User: The target is the bacterial transcription antitermination protein NusB.

Target sequence: MCVSIATLQKSRIQFVKTAVNIKLKTQLDPRHQKRRIRFSKLFEYSFKSDLPIDQDIKQIVDSKDILDTKIQQVAPEWPIARLNKVDLAILRLALWELLVEQKTPPKVIIDEAVEISKEYGSENTAKFVNGVLGTILDQQDKKSDGVTES

Starting minibinder: MSEEKKEEIKLFKEMIKEIVENGEVPRKGFIEVMIQAQRLLKKYPDDKELVEFVKQFEEKLSNLKKVPAKDEGKYIYKINEEQREFLEEYLKK

The predicted pose of the binder on its target:
């Protein structure tokens, strides 16, 4: 069966439309846009912590000590003060959603954190963020299974 | 120096030049230039001169004066004379 030139061109157009639609859908998702805005404000907070805190990040900032303690437990070789501030803002947002808000599935939280890492950071940002969040999630799974301490 | 690094530093200097020319930077511009500074730190940790500048840059820009913008609920960051001189010295290089 021969596929006509018009059919091949239609398939090519549909593939491009599908790829563009996936990217546009992510960029237009209100939840993704809300995360981008919160990330930007948390990042700014790393430099300007003496200013009034925007209401949309207040709960995250109020949880800062809990979030930072968890980061230190998983990555003890990286004191909070030495972390890249892009990485830190992403981790604080993702960990607040994972550990405090608890309204979003963990896979979605990690996927969104990696996307923000690619957008605002580097390949090393995405690898680091994925590694930290994955380790924390693995530790939560062990506790859920009733693993005895040792 | 690689061509990628030259372009990244050129972009950084262009952002700084705009801040110097205007004497101020909108909140979004502040976030963008600080993100670029963090990228340079992460990508080029062995360039001691660059790393030292970026650390001083972050310290100086963390002290910018925040003032309300014309649009309600928005802010601008203004530079003072010391901050301007610091930035201008870097742009000469």
């Amino acid at each position: 069966m021969c596929v006509s030139i018009a059919t091949l061109q239609k398939s090519r157009i549909q593939f491009v439309k599908t790829a563009v639609n996936i990217k546009l859908k992510t960029q237009l998702d209100p939840r993704h846009q809300k995360r981008r805005i919160r990330f930007s404000k948390l990042f700014e907070y790393s430099f300007k912590s003496d200013l009034p805190i925007d209401q949309d990040i207040k709960q995250i900032v109020d949880s800062k000590d809990i979030l930072d303690t968890k980061i230190q437990q998983v990555a003890p070789e990286w004191p909070i003060a030495r972390l890249n501030k892009v990485d830190l803002a992403i981790l604080r947002l993702a960990l607040w959603e994972l550990l405090v808000e608890q309204k979003t599935p963990p896979k979605v939280i990690i996927d969104e954190a990696v996307e923000i890492s690619k957008e605002y950071g580097s390949e090393n940002t995405a690898k680091f963020v994925n590694g930290v969040l994955g380790t924390i999630l693995d530790q939560q799974d062990k506790k859920s299974d009733g693993v005895t301490e040792s | 120096m690689s061509e990628e690094k030259k372009e990244e530093i050129k972009l950084f200097k262009e952002m700084i030049k705009e801040i110097v020319e205007n004497g101020e930077v909108p909140r979004k511009g502040f976030i963008e230039v600080m993100i670029q500074a963090q990228r340079l730190l992460k990508k080029y940790p062995d360039d001691k001169e660059l790393v030292e500048f970026v650390k001083q840059f972050e310290e100086k820009l963390s002290n910018l004066k925040k003032v309300p913008a014309k649009d309600e609920g928005k802010y601008i960051y203004k530079i003072n004379e010391e901050q301007r001189e610091f930035l201008e010295e870097y742009l000469k290089k």

All structures and effects on binding here come from computation, with nothing measured in the laboratory.

The first trial changes the binder's glutamate 8 to phenylalanine. What happens?

Model: Predicted binding is essentially unchanged, so the starting design remains the running best. Position 8 lies in the binder's first helix, where neither side chain makes steady contact with the target.

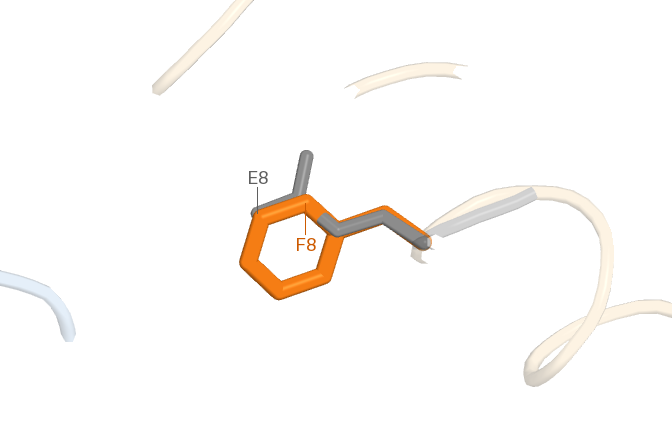
Glutamate 8 to phenylalanine, with the old binder laid onto the new pose, the old side chain gray and the new one orange; target residues would be blue, but none is near enough to draw. In every panel, a dashed line is a polar contact in that particular model; the text counts only contacts that most of the models share.

User: What about isoleucine 35 to alanine, in the second helix?

Model: Predicted binding is stronger, and this becomes the running best. Ile35 rested against the target's Phe43 and Tyr120, while alanine touches only Phe43. The binder's Ile31 now reaches Tyr120, and its Arg39 gains a hydrogen bond to the backbone of target Gly121. Although some contacts elsewhere are lost, the smaller side chain may let the helix settle more comfortably.

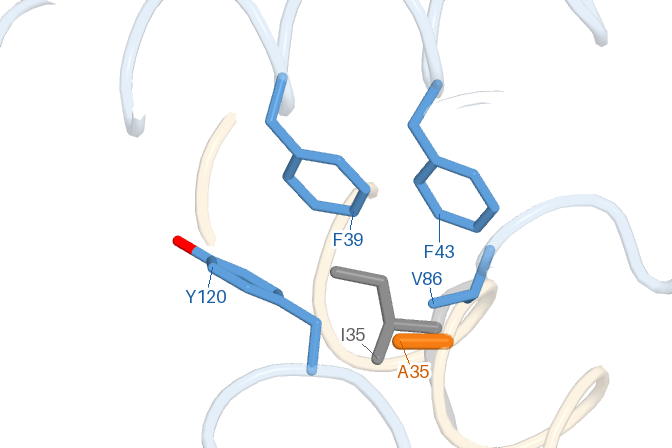
Isoleucine 35 to alanine, with target Phe39, Phe43, Val86 and Tyr120.

User: With Ala35 in place, how does methionine 34 to phenylalanine fare?

Model: It is predicted to be very harmful. Met34, in the second helix, lies against the target's Phe43 and Phe47, and with phenylalanine no reliable bound arrangement emerges. A flexible methionine can probably adapt to those rings in a way that a rigid ring cannot.

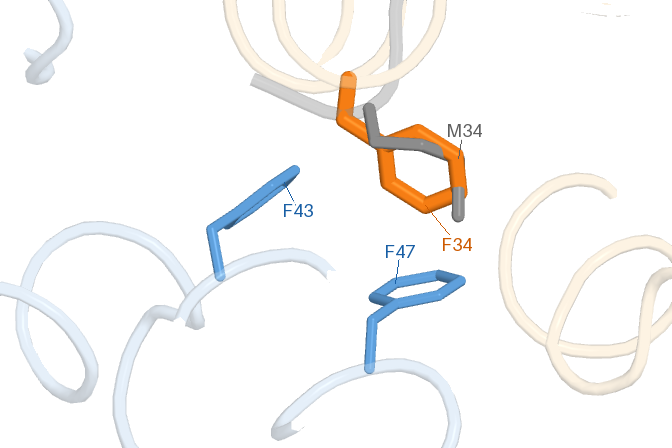
Methionine 34 to phenylalanine, with target Phe43 and Phe47.

User: And leucine 64 to glutamine, in a binder loop?

Model: Predicted binding is much weaker. Both residues hydrogen-bond to the target's Lys48 through their backbone, and the contacts shift little elsewhere, so they do not explain the drop. Leu64 stays.

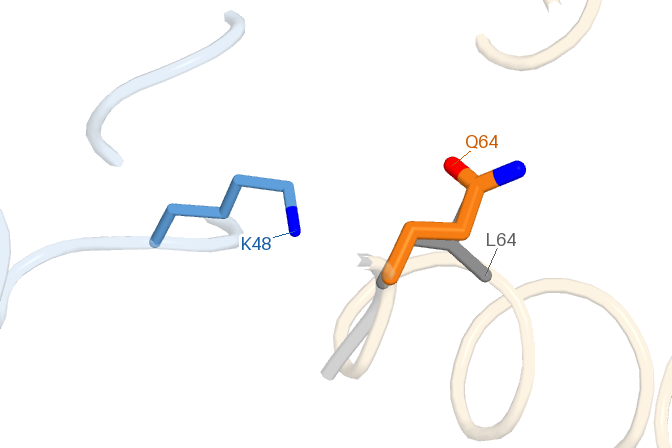
Leucine 64 to glutamine, with target Lys48.

User: What if arginine 39 to lysine is paired with tyrosine 77 to leucine?

Model: The pair is predicted to be very harmful. Binder Arg39, in the second helix, hydrogen-bonds to the backbone of target Glu119, Tyr120 and Gly121. Lysine keeps the charge but lacks arginine's broad array of donors, and only grazes the target. On the binder's second strand, Tyr77 hydrogen-bonds to target Glu44 and leans on Lys48, whereas leucine has no hydroxyl and hardly reaches Lys48. Either loss could account for the result.

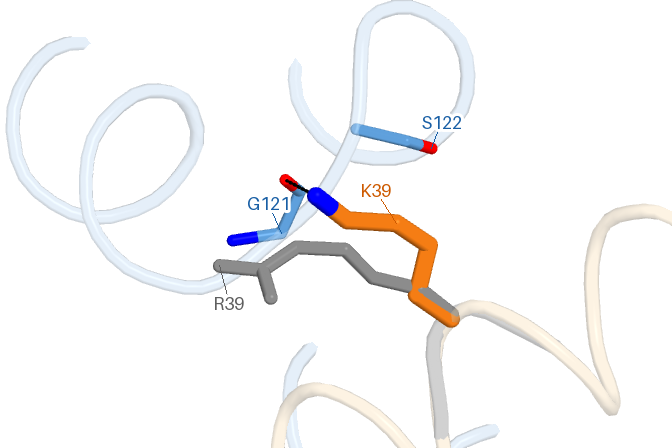
Arginine 39 to lysine, with target Gly121 and Ser122 and the old binder laid onto the new pose.

User: How about phenylalanine 30 to lysine with serine 62 to phenylalanine?

Model: Together they make predicted binding far weaker. In the second helix, Lys30 trades packing against target Glu44 for a salt bridge to it. In the third, Phe62 touches target Glu44, Phe47 and Lys48 but lacks serine's hydrogen bonds to Phe47 and Lys48. The binder's Gln38 and Lys42 also lose some packing. The new ring may crowd the interface, though the two effects cannot be separated.

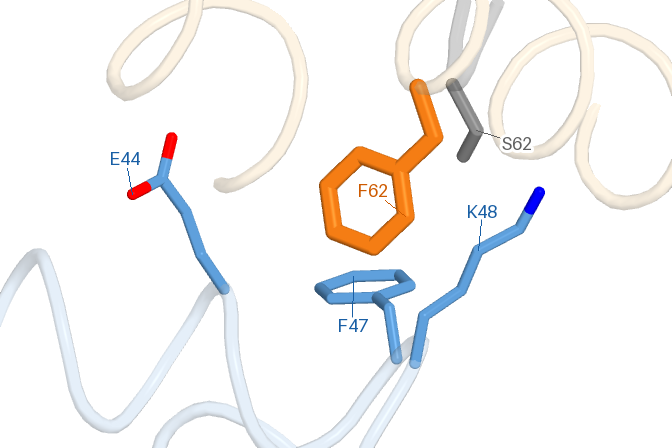
Serine 62 to phenylalanine, with target Glu44, Phe47 and Lys48 and the old binder laid onto the new pose.

User: What does glutamate 8 to phenylalanine do alongside lysine 43 to glutamate?

Model: This combination is predicted to be helpful, and both substitutions join Ala35 in the running best. Binder Lys43, in the second helix, had no lasting contact with the target. Glutamate there nestles against the target's Ser122 and Asn124 and hydrogen-bonds to both, as suits a carboxylate facing hydroxyl and amide donors. Phe8 still makes no steady contact and was neutral alone, so Glu43 is the likely source of the gain.

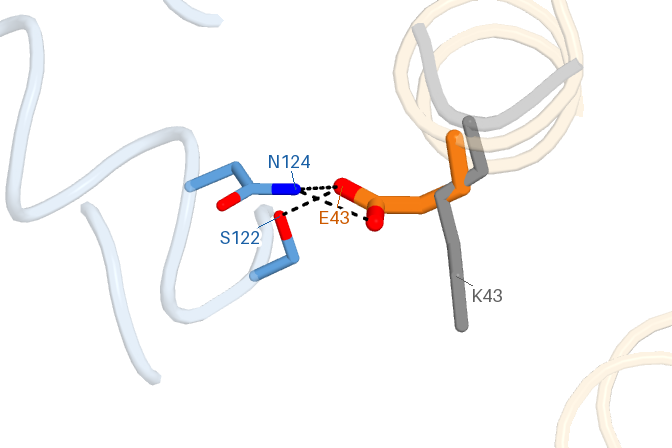
Lysine 43 to glutamate, with target Ser122 and Asn124.

User: On that design, what comes of alanine 35 to isoleucine?

Model: Predicted binding is weaker, so Ala35 stays. Alanine touches just the target's Phe43, while isoleucine also meets Phe39, Val86 and Tyr120. However, binder Ile31 loses its packing on target Tyr120, Arg39 on target Gly121, and Ser62 on target Phe47. As in the earlier comparison, bulk here seems to add local contact at its neighbors' expense.

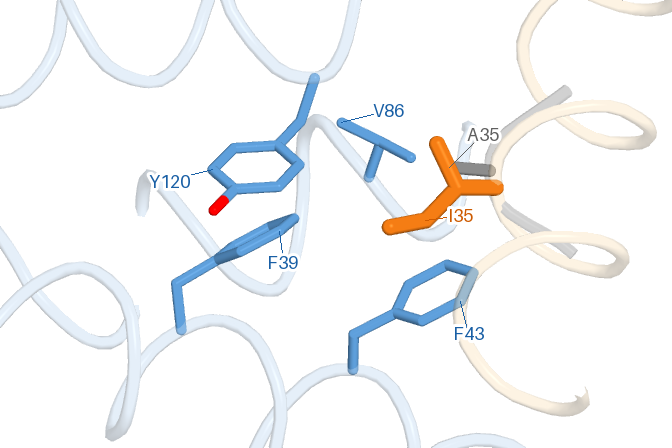
Alanine 35 to isoleucine, with target Phe39, Phe43, Val86 and Tyr120.

User: And lysine 42 to glutamate, in the second helix?

Model: The substitution is predicted to be very harmful. Lys42 forms a salt bridge with the target's Asp87 and lies against Asn84 and Asn124. Glutamate hydrogen-bonds to Asn84 but puts a negative charge beside Asp87. The likely repulsion may also unsettle its neighbors, since binder Gln38 loses a hydrogen bond to target Asn84 and binder Glu43 loses those to target Ser122 and Asn124.

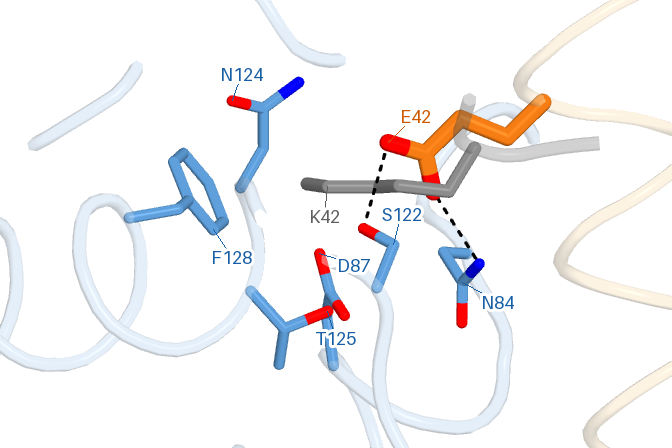
Lysine 42 to glutamate, with target residues including Asn84, Asp87, Ser122 and Asn124.

User: What follows from methionine 34 to alanine plus leucine 64 to glycine?

Model: Predicted binding is much weaker, and the model cannot place the binder with confidence. Alanine is probably too short to replace Met34 against the target's Phe43 and Phe47. Glycine could loosen the loop whose backbone bonds to target Lys48. Both positions were sensitive when changed alone, so neither can be singled out.

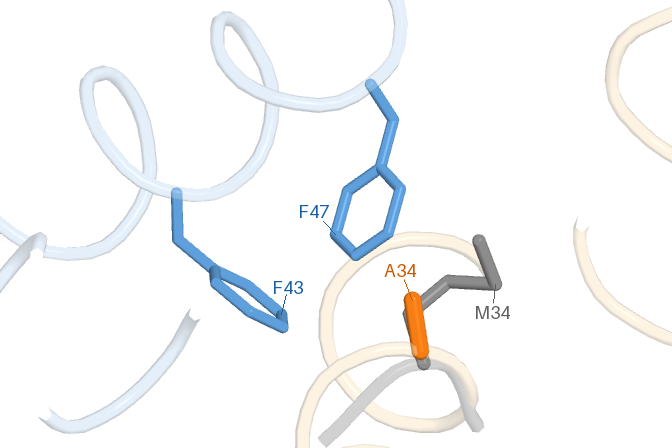
Methionine 34 to alanine, with target Phe43 and Phe47 and the variant laid onto the earlier design's pose.

User: How does lysine 42 to arginine compare with the running best?

Model: It is predicted to be harmless but brings no clear gain, so Lys42 stays. Arginine keeps the salt bridge to the target's Asp87, resting on Asn124 and Thr125 where lysine rested on Asn84 and Asn124. Set beside the glutamate result, this suggests that positive charge matters more here than exact shape.

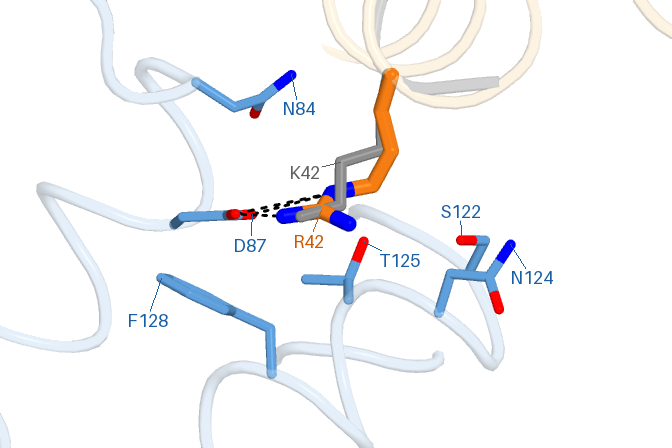
Lysine 42 to arginine, with target residues including Asn84, Asp87, Asn124 and Thr125.

User: What about alanine 35 to tyrosine with lysine 42 to serine?

Model: Predicted binding becomes far weaker. Tyr35 extends beyond target Phe43 to Val86 and Tyr120, bonding to the latter's backbone, but binder Arg39 loses its hydrogen bonds to target Tyr120 and Gly121. Ser42 bonds to target Ser122 and gives up the salt bridge to Asp87. Extra bulk at 35 and lost charge at 42 are both plausible causes.

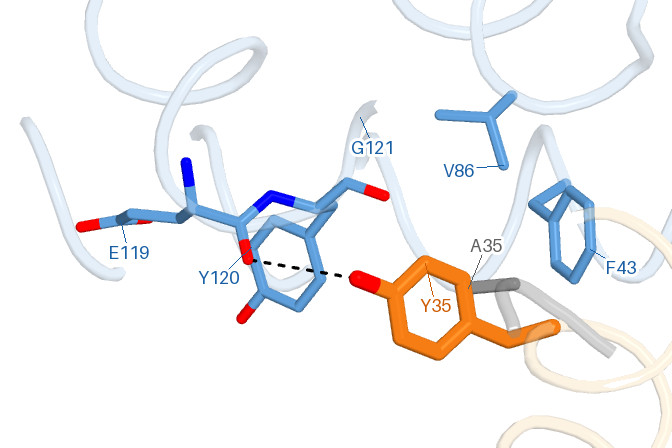
Alanine 35 to tyrosine, with target Phe43, Val86, Glu119, Tyr120 and Gly121.

User: And arginine 27 to asparagine together with glutamate 43 to serine?

Model: These are predicted to be very harmful as a pair. At position 27 in the second helix, a salt bridge to the target's Glu44 becomes a neutral hydrogen bond. Binder Ser43, apparently too short, keeps none of glutamate's contacts with target Ser122 and Asn124. Each end of the contact patch gives something up, but their shares of the loss are unknown.

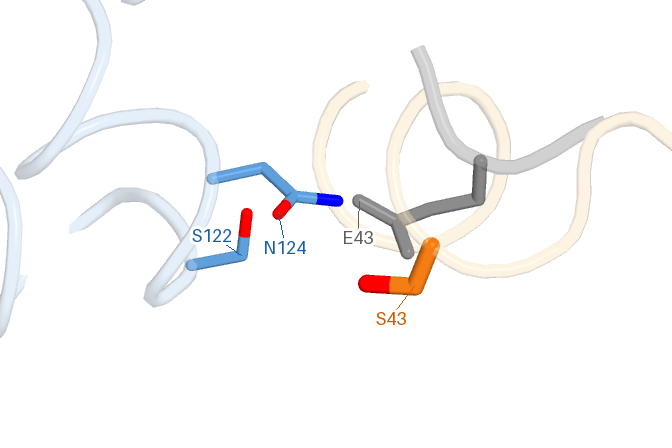
Glutamate 43 to serine, with target Ser122 and Asn124.

User: What happens with isoleucine 31 to valine and alanine 35 to glutamate?

Model: Predicted binding is much weaker, with no dependable model of the complex. Ile31, in the second helix, fits against the target's Ser40, Phe43 and Tyr120, and valine has less reach. Glutamate would bring bulk and charge to the nonpolar spot where Ala35 meets target Phe43. That looks the harsher change, but this trial does not isolate it.

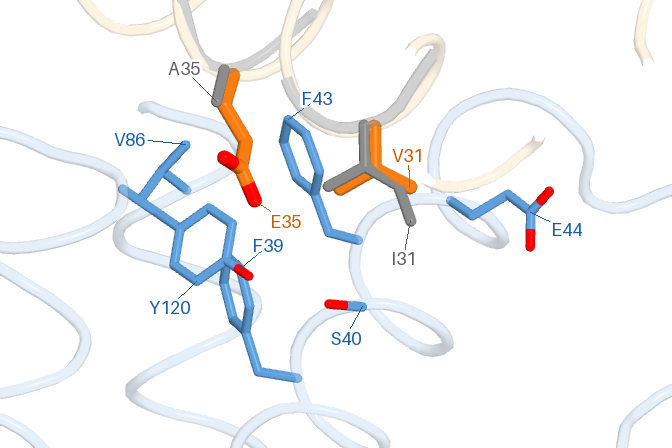
Isoleucine 31 to valine and alanine 35 to glutamate, laid onto the earlier design's pose, with target residues including Ser40, Phe43, Val86 and Tyr120.

User: What does phenylalanine 30 to tyrosine do?

Model: It is predicted to be harmful. Phe30 lies against the target's Glu44 and Lys48, whereas tyrosine only brushes those residues and Phe47. The added hydroxyl finds no steady hydrogen bond and may push the ring out of position.

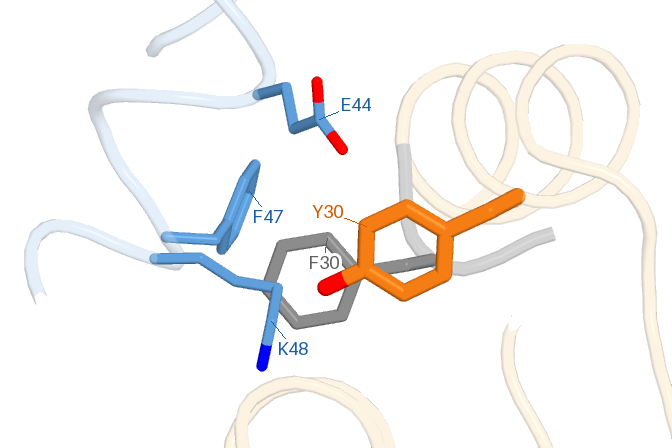
Phenylalanine 30 to tyrosine, with target Glu44, Phe47 and Lys48.

User: And arginine 39 to histidine?

Model: Predicted binding is far weaker. Histidine touches the target's Ser122 but makes none of arginine's hydrogen bonds to the backbone of Glu119, Tyr120 and Gly121. Binder Ile31 also slips off target Tyr120. Since this substitution comes alone, it points to the value of arginine's reach and donors, which lysine also failed to reproduce.

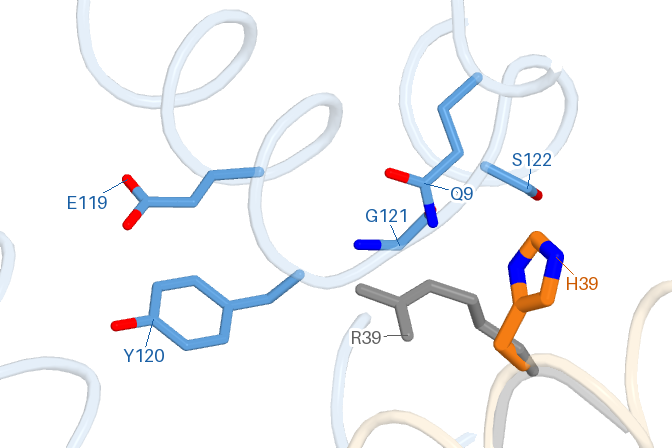
Arginine 39 to histidine, with target residues including Glu119, Tyr120, Gly121 and Ser122.

User: How about phenylalanine 30 to tyrosine combined with isoleucine 31 to glutamine?

Model: The combination is predicted to be very harmful, and no convincing bound pose is found. Phe30 had packed against target Glu44 and Lys48, and Ile31 against target Ser40, Phe43 and Tyr120. Tyr30 alone cost less, so glutamine probably adds to the damage by placing a polar amide against aromatic rings.

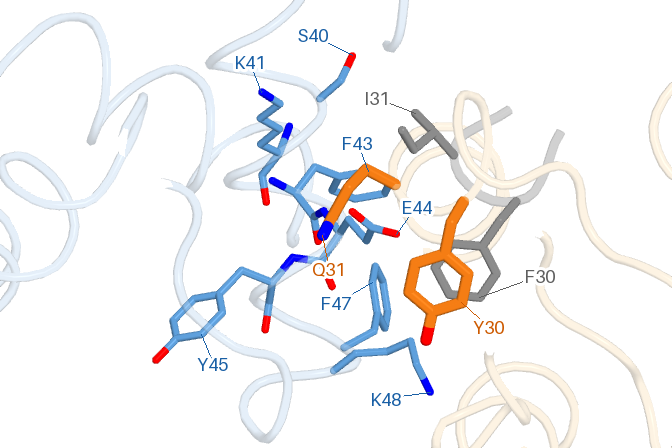
Isoleucine 31 to glutamine and phenylalanine 30 to tyrosine, laid onto the earlier design's pose, with target residues including Ser40, Phe43, Glu44 and Lys48.

User: Which design is best overall?

Model: It is the one carrying glutamate 8 to phenylalanine, isoleucine 35 to alanine and lysine 43 to glutamate. Its predicted binding is much stronger than the starting design's, and its interface is modelled with confidence.

Final sequence: MSEEKKEFIKLFKEMIKEIVENGEVPRKGFIEVMAQAQRLLKEYPDDKELVEFVKQFEEKLSNLKKVPAKDEGKYIYKINEEQREFLEEYLKK

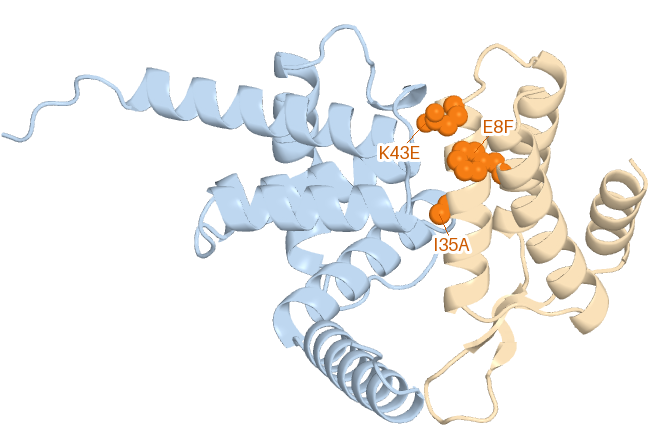
The whole final complex, with the target pale blue, the binder pale orange and the side chains that differ from the start as orange spheres.

User: What does this target want from a binder?

Model: The predictions favor a helix, here the binder's second, with a nonpolar middle and well-matched polar ends. Against the target's Phe43, Phe47 and Tyr120, they favor nonpolar Ile31, flexible Met34 and a small residue such as alanine at 35, with Phe30 alongside on target Glu44 and Lys48.

At one end, they favor Arg39 for the target backbone from Glu119 to Gly121, lysine or arginine at 42 for target Asp87, and Glu43 for target Ser122 and Asn124. At the other, binder Arg27 and Tyr77 engage target Glu44, and binder Ser62 bonds to target Phe47 and Lys48, though these three were only changed in pairs. Binder Gln38 bonds to target Asn84 and Lys85 but was never varied. Leu64 is favored in the binder's loop for reasons the contacts leave unclear.

The predictions argue against bulk at binder position 35, a rigid ring at 34, added polarity at 30 or 31, negative charge at 42 and replacing Arg39. A side chain that touches more of the target is not necessarily favored, especially if its neighbors lose their own contacts.